How do you cover exposed aromatic rings and a strip of leucines without stranding the polar groups beside them? That is the problem posed by this site on a bacterial TIGR00725 family protein. Its helices offer greasy surface, while a neighbouring loop offers backbone groups that need hydrogen bonds once water is pushed away.

The target: MDTGTVPLSRTIVGIMGSHRDDAPCLDEAALLGEAVARRGHVLLTGGGTGVMRAASEGAARAGGLVIGILPDSRGNSRPGYPNEFVHIPVYTGMGYARNAINAKTPHVIIALSGSWGTLSEIALALNEGMPVISLDAPFVEPSPGAPLYNASSVEEVLELLDRFLPPANSESA

The starting design, a 75-residue minibinder: SAQLERQLSYLRQLMKMYADWKAEAEKKVESGEITQAEFEDGVEERQFALSQVSSDYANANGLTLAEFMDLVLAG

This is the structural model for those sequences.
Amino acid sequence: MDTGTVPLSRTIVGIMGSHRDDAPCLDEAALLGEAVARRGHVLLTGGGTGVMRAASEGAARAGGLVIGILPDSRGNSRPGYPNEFVHIPVYTGMGYARNAINAKTPHVIIALSGSWGTLSEIALALNEGMPVISLDAPFVEPSPGAPLYNASSVEEVLELLDRFLPPANSESA
Amino acid sequence: SAQLERQLSYLRQLMKMYADWKAEAEKKVESGEITQAEFEDGVEERQFALSQVSSDYANANGLTLAEFMDLVLAG
């Protein structure tokens, strides 16, 4: 890898959404996870079930690196945390407080349908000036100038993502 | 400031969504659709989220949490 023209750190895309296995947008989550990985970005999720697992599976099957930020301690993790597609599990023991890490670590967040954890992550990320791309996510009324972008399809999400984070490409500028 | 106005608007929206959720969840406990324990966990999750966002926004404006919440509740 030519480090003279490529940053040493990897770009991180967060995919946030419901832990429920019957959540909407599971197919979209998997497609988006795959697309994040194929662009050379690292995927970050909450490391659990539902949207998190679907996105992790998509990224892992595409050869990408998957980070999971888990609410529990290593010795006391709830079922499905981490899901089997997480390469780097980060055990926080912070419970609901771990959502701030999910909100502040990525360079861009893609928010799908989700719980209150997802809403709080959106609110925290917007305060950082971080772009948030919403596809069928829980309602938060945008304010003028906020970097919240509503998308209606996977294709539109990826167009927005590429605007903020050009695909990683170590051989050319 | 425009940032402060956005933050107050977002937090008020979240507070309303919590109140609406709580009212509906109380009915679900009464009907047996959810247990009291499930309700209490849902309250804990949402109260923690509100506290976390409130603290983050207060800090961003150089305010104590109490000062920031006075602004939120005044509107």

Every structure and every effect on binding described here comes from computational prediction, not from measurement.

## Arginine 6 to threonine

The first mutant changes arginine 6 to threonine, and predicted affinity holds steady. On the binder's first helix, Arg6 lies against the target's Ser143 and Ala146 and hydrogen-bonds to the Pro144 backbone. Threonine only grazes Ser143, so those contacts seem dispensable. The starting design stays.

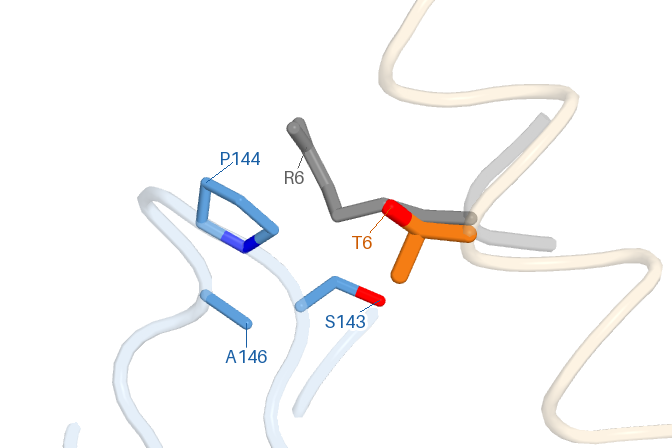
Arginine 6 to threonine, with the old side chain gray, the new one orange, and target Ser143, Pro144 and Ala146 blue. These views use one predicted model apiece and draw its polar contacts as dashes; the description keeps to bonds found in a majority of the models.

## Tyrosine 10 to glutamine, glutamate 44 to phenylalanine

Changing tyrosine 10 to glutamine and glutamate 44 to phenylalanine reduces modelled engagement. The binder's Tyr10 rests on target Leu126, Val140 and Ser143, while Glu44, on its second helix, skims target Tyr96. The mutant cannot be placed reliably, so contacts cannot tell us which mutation is responsible.

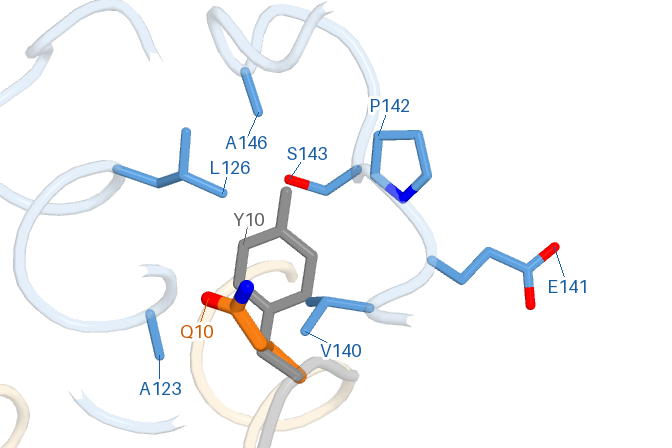
Tyrosine 10 to glutamine, near target Leu126, Val140 and Ser143.

## Glutamine 13 to histidine, arginine 46 to isoleucine

In a word, the prediction for glutamine 13 to histidine with arginine 46 to isoleucine is worse. Originally, Gln13 hydrogen-bonds to the target's Glu141 backbone and Arg46 leans on its Trp116. Disturbing either could matter, but the mutant's position is too uncertain to say.

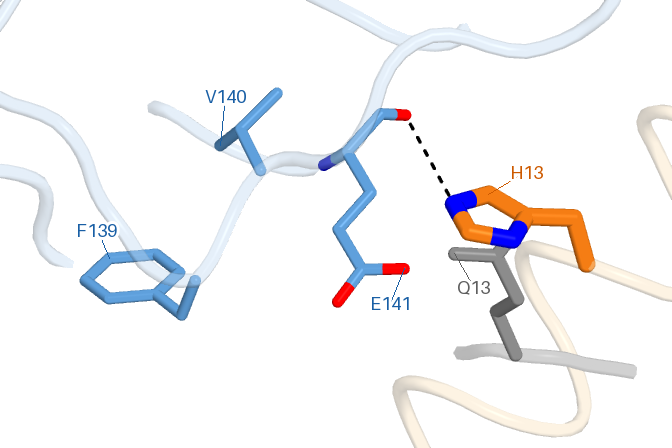
Glutamine 13 to histidine, beside target Phe139, Val140 and Glu141.

## Glutamine 52 to alanine

With glutamine 52 to alanine, computed affinity is maintained. This second-helix glutamine hydrogen-bonds to the target's Ala97 backbone and touches Leu124. Alanine keeps only a faint contact with Leu124. The bond may be worth little because its partners could bond with water instead.

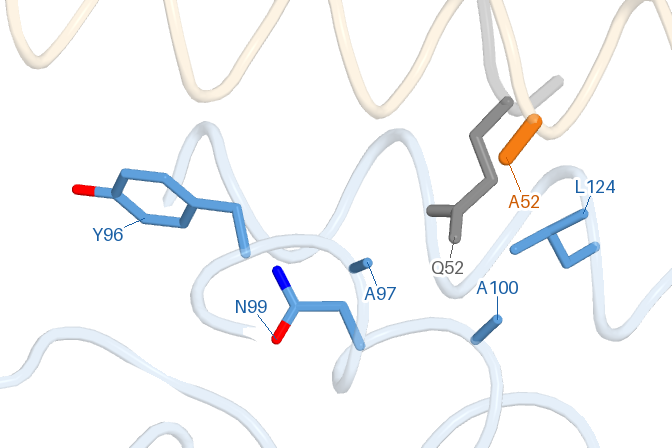
Glutamine 52 to alanine, with target Ala97 and Leu124.

## Leucine 50 to valine, valine 53 to threonine

Mutating leucine 50 to valine and valine 53 to threonine leaves predicted engagement comparable to the best design so far. Position 50 loses its steady hold on target Trp116. Position 53, once nestled against target Ser120, Ala123 and Leu124, now just brushes the last two. The contacts don't explain why this thinner packing is tolerated.

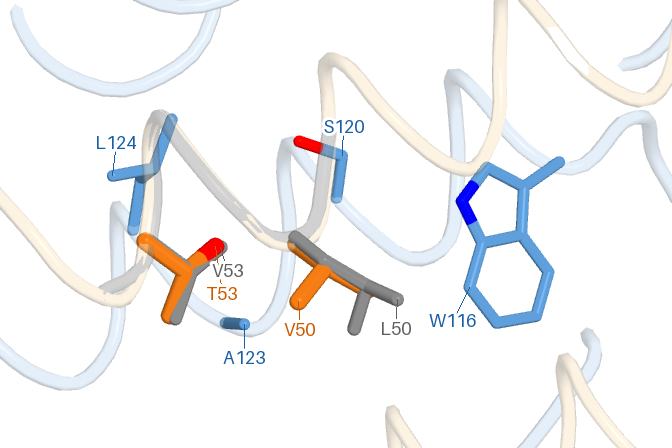
Leucine 50 to valine and valine 53 to threonine, facing target Trp116, Ser120, Ala123 and Leu124.

## Methionine 17 to tryptophan, aspartate 41 to glutamate

The computed verdict on methionine 17 to tryptophan with aspartate 41 to glutamate is neutral. The larger ring keeps methionine's contacts with target Trp116 and Leu119 and also reaches Phe139. Glutamate, however, loses aspartate's hydrogen bond to target Tyr96. A gain and a loss may cancel, or neither may matter much.

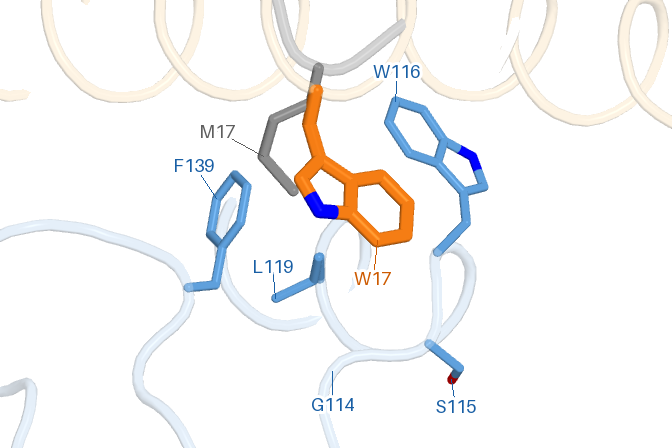
Methionine 17 to tryptophan, among target Trp116, Leu119 and Phe139.

## Tyrosine 18 to tryptophan

Next comes tyrosine 18 to tryptophan, and expected affinity is about the same. Either ring sits against the target's Trp116, and the bigger one finds no new partner. The starting design remains the best so far.

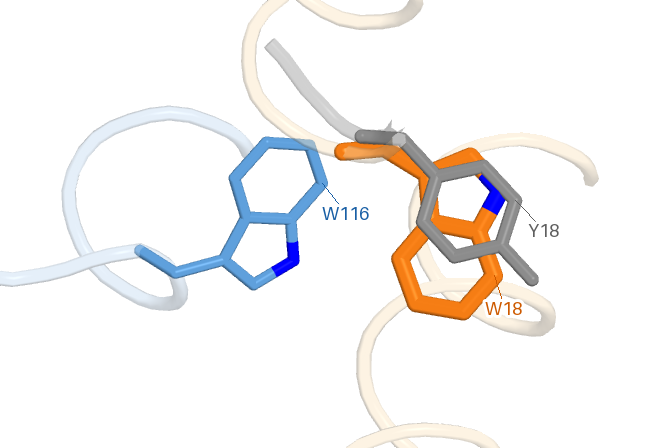
Tyrosine 18 to tryptophan, next to target Trp116.

## Tyrosine 10 to histidine

Changing tyrosine 10 to histidine greatly improves predicted engagement. The binder shifts, and histidine settles against target Phe139 in place of tyrosine's Leu126, Val140 and Ser143. The binder's Arg6 leaves target Ser143 to form a salt bridge with Glu141. Its Gln7 trades a hydrogen bond to target Asn127 for one to the Glu141 backbone, which its Gln13 releases.

A smaller, polar ring plausibly lets the first helix fit the loop better. Smaller size alone may not suffice, since the glutamine mutant fares worse, though that one carries a second mutation. His10 is carried forward.

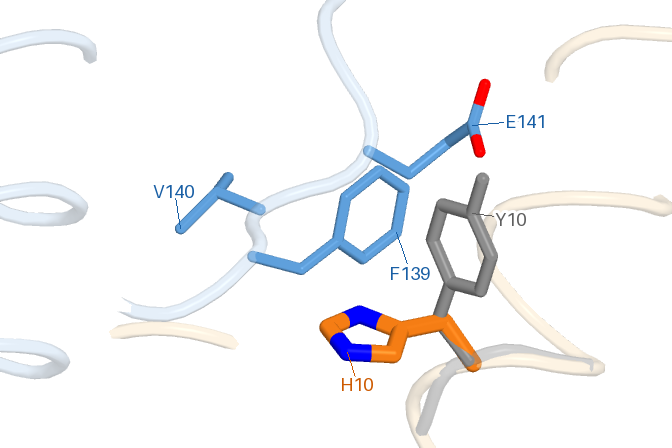
Tyrosine 10 to histidine, with the old binder laid onto the new pose, by target Phe139, Val140 and Glu141.

## Phenylalanine 48 to isoleucine

Summed up briefly, phenylalanine 48 to isoleucine is predicted to be far worse. From the second helix, the ring spans target Tyr96, Ala97, Ser120 and Leu124. Isoleucine reaches only Tyr96 and Ala97, and the binder's Asp56 also loses its hydrogen bond to the target's Asn127 backbone. Being greasy is apparently not enough here without the ring's reach. Phe48 stays.

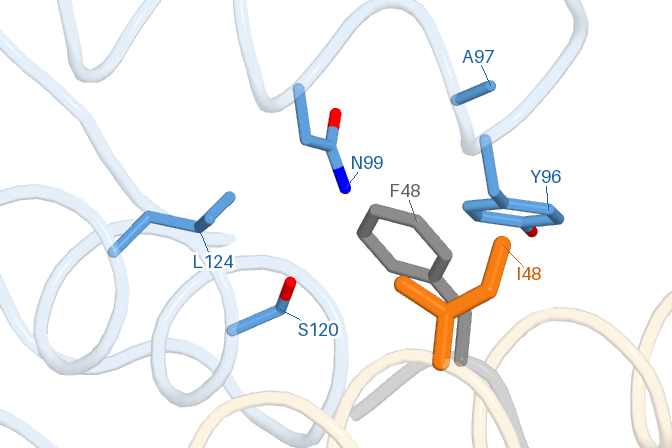
Phenylalanine 48 to isoleucine, with target Tyr96, Ala97, Ser120 and Leu124.

## Glutamine 3 to isoleucine

With glutamine 3 to isoleucine, predicted affinity improves. Near the start of the first helix, glutamine touches target Ser143 and Pro144, whereas isoleucine touches only Pro144. A hydrocarbon side chain probably suits proline's nonpolar ring better than an amide does. Ile3 joins His10 in the best design so far.

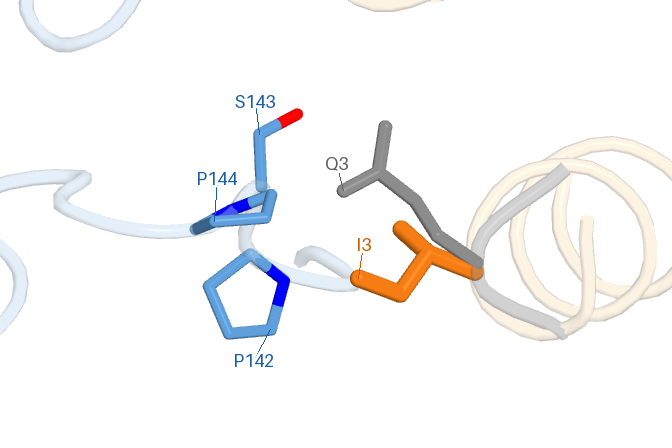
Glutamine 3 to isoleucine, near target Pro142, Ser143 and Pro144.

## Glutamine 52 to serine, aspartate 56 to leucine

Changing glutamine 52 to serine and aspartate 56 to leucine improves modelled engagement. Serine keeps glutamine's current contacts with target Ser120 and Leu124. Leucine gives up aspartate's hydrogen bond to the target's Asn127 backbone, but still meets Ala123 and Asn127 and adds Leu126.

Replacing a charge beside this greasy patch could help, as could a compact residue at 52, but the pair does not separate their effects. Both are kept.

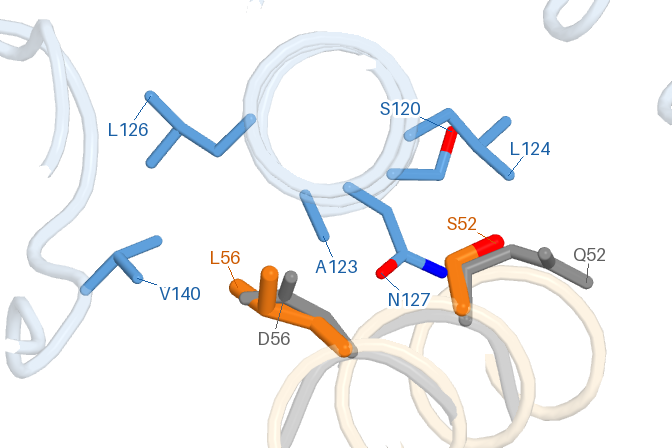
Glutamine 52 to serine and aspartate 56 to leucine, along target Ser120, Ala123, Leu124, Leu126 and Asn127.

## Isoleucine 3 to leucine, serine 55 to phenylalanine

For isoleucine 3 to leucine with serine 55 to phenylalanine, the one-word prediction is neutral. Leucine retains target Pro144 and adds Ser143, while phenylalanine lies against target Asn127, which serine scarcely reaches. Extra contact with these polar residues seems to add little, and neither mutation is kept.

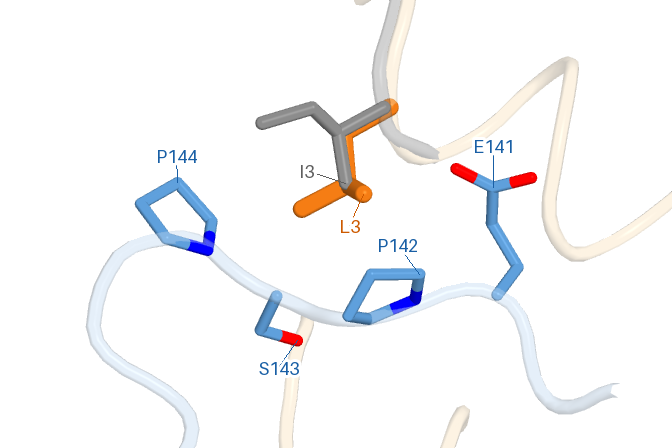
Isoleucine 3 to leucine, beside target Ser143 and Pro144.

## Glutamate 44 to serine

Mutating glutamate 44 to serine maintains computed affinity. Both side chains touch the target's Tyr96, suggesting that this contact needs neither glutamate's length nor its charge. Glu44 stays.

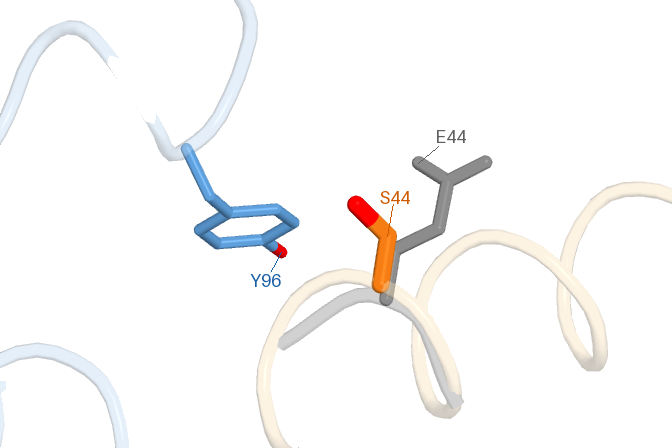
Glutamate 44 to serine, next to target Tyr96.

## Arginine 6 to alanine

After changing arginine 6 to alanine, predicted engagement is comparable to the best design so far. Alanine still touches target Glu141 but cannot form the salt bridge. Charge pairs open to water often contribute little, which may be the case here. Arg6 is retained.

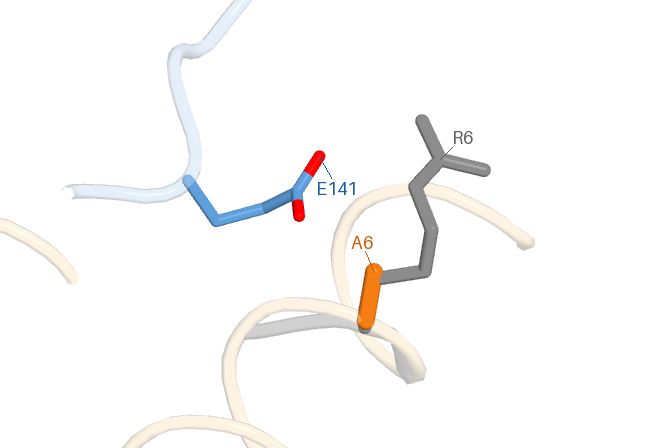
Arginine 6 to alanine, with target Glu141.

## Glutamine 7 to methionine, tyrosine 57 to arginine

The computed verdict on glutamine 7 to methionine with tyrosine 57 to arginine is far worse. Methionine still touches target Glu141 but loses glutamine's hydrogen bonds to that residue's backbone and to Ser143. Arginine preserves tyrosine's bond to the Glu141 backbone but not its contact with target Val140. The binder's His10 also loses a hydrogen bond to the target's Phe139 backbone.

The network along the loop appears to fray, though neither mutation can be blamed alone. Both are dropped.

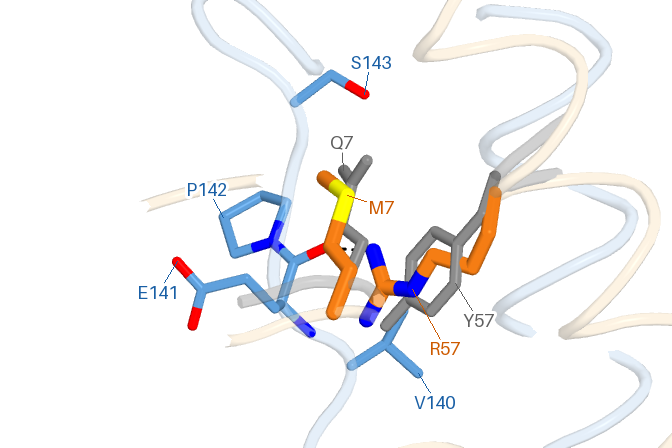
Glutamine 7 to methionine and tyrosine 57 to arginine, by target Val140, Glu141 and Ser143.

## Arginine 46 to isoleucine

With arginine 46 to isoleucine alone, expected affinity holds. Both residues lie against target Trp116, presumably through their hydrocarbon portions. This hints that histidine 13 is the trouble in the earlier pairing, although the binder's sequence and pose have since changed. Arg46 stays.

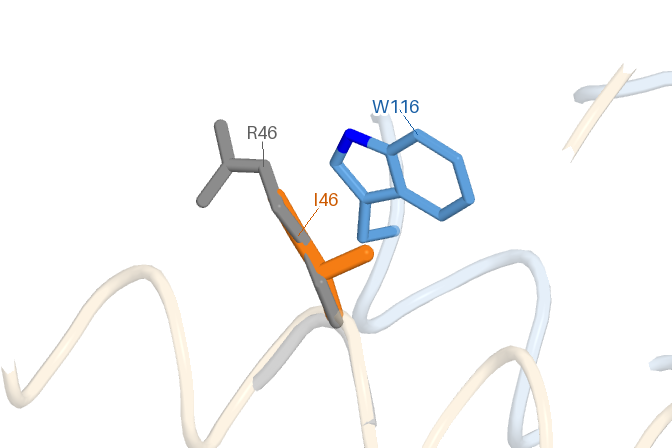
Arginine 46 to isoleucine, beside target Trp116.

## Serine 55 to leucine

Changing serine 55 to leucine leaves modelled engagement about level. Either residue merely skims the target's Asn127, so the added hydrocarbon seems to find nothing to cover. Ser55 stays.

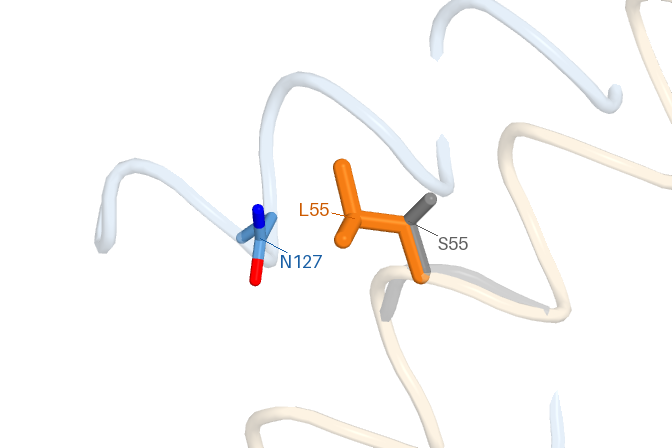
Serine 55 to leucine, near target Asn127.

## What this target wants

The best design overall is predicted to bind far better than the start, with a confidently modelled interface. It carries glutamine 3 to isoleucine, tyrosine 10 to histidine, glutamine 52 to serine and aspartate 56 to leucine.

Its sequence: SAILERQLSHLRQLMKMYADWKAEAEKKVESGEITQAEFEDGVEERQFALSSVSSLYANANGLTLAEFMDLVLAG

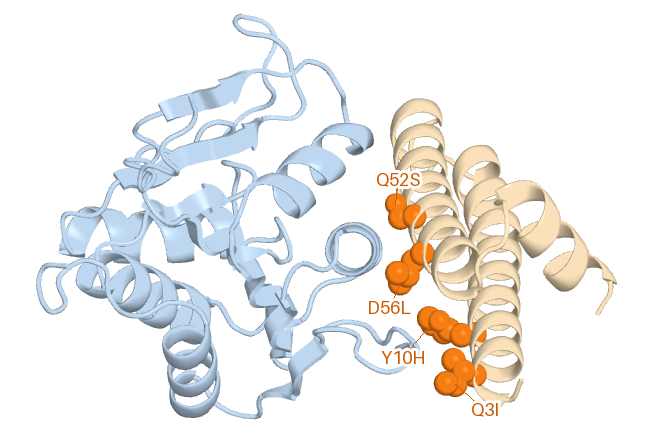
The final complex, with the target pale blue, the binder pale orange and the side chains that differ from the start as orange spheres.

Along the target's loop, the predictions favor side chains that hydrogen-bond to backbone: the binder's His10 at target Phe139, and its Gln7 and Tyr57 at target Glu141. At binder position 3, they favor an aliphatic residue against target Pro144.

Across the target's helices, they favor broad nonpolar cover. The binder's Phe48 bridges target Tyr96 and Leu124, and a small Ser52 paired with a greasy Leu56 suits the target stretch from Ser120 to Asn127. Binder residues including Leu14, Met17 and Leu50 surround target Trp116, though no mutant shows them to be individually essential.

The predictions argue against swapping the ring at 48 for a shorter branched chain, or replacing Gln7 and Tyr57 together at the expense of their loop contacts. Binder positions 6, 44, 46 and 55 tolerate the single mutations tried, and an extra contact or salt bridge there does not by itself mean better predicted binding.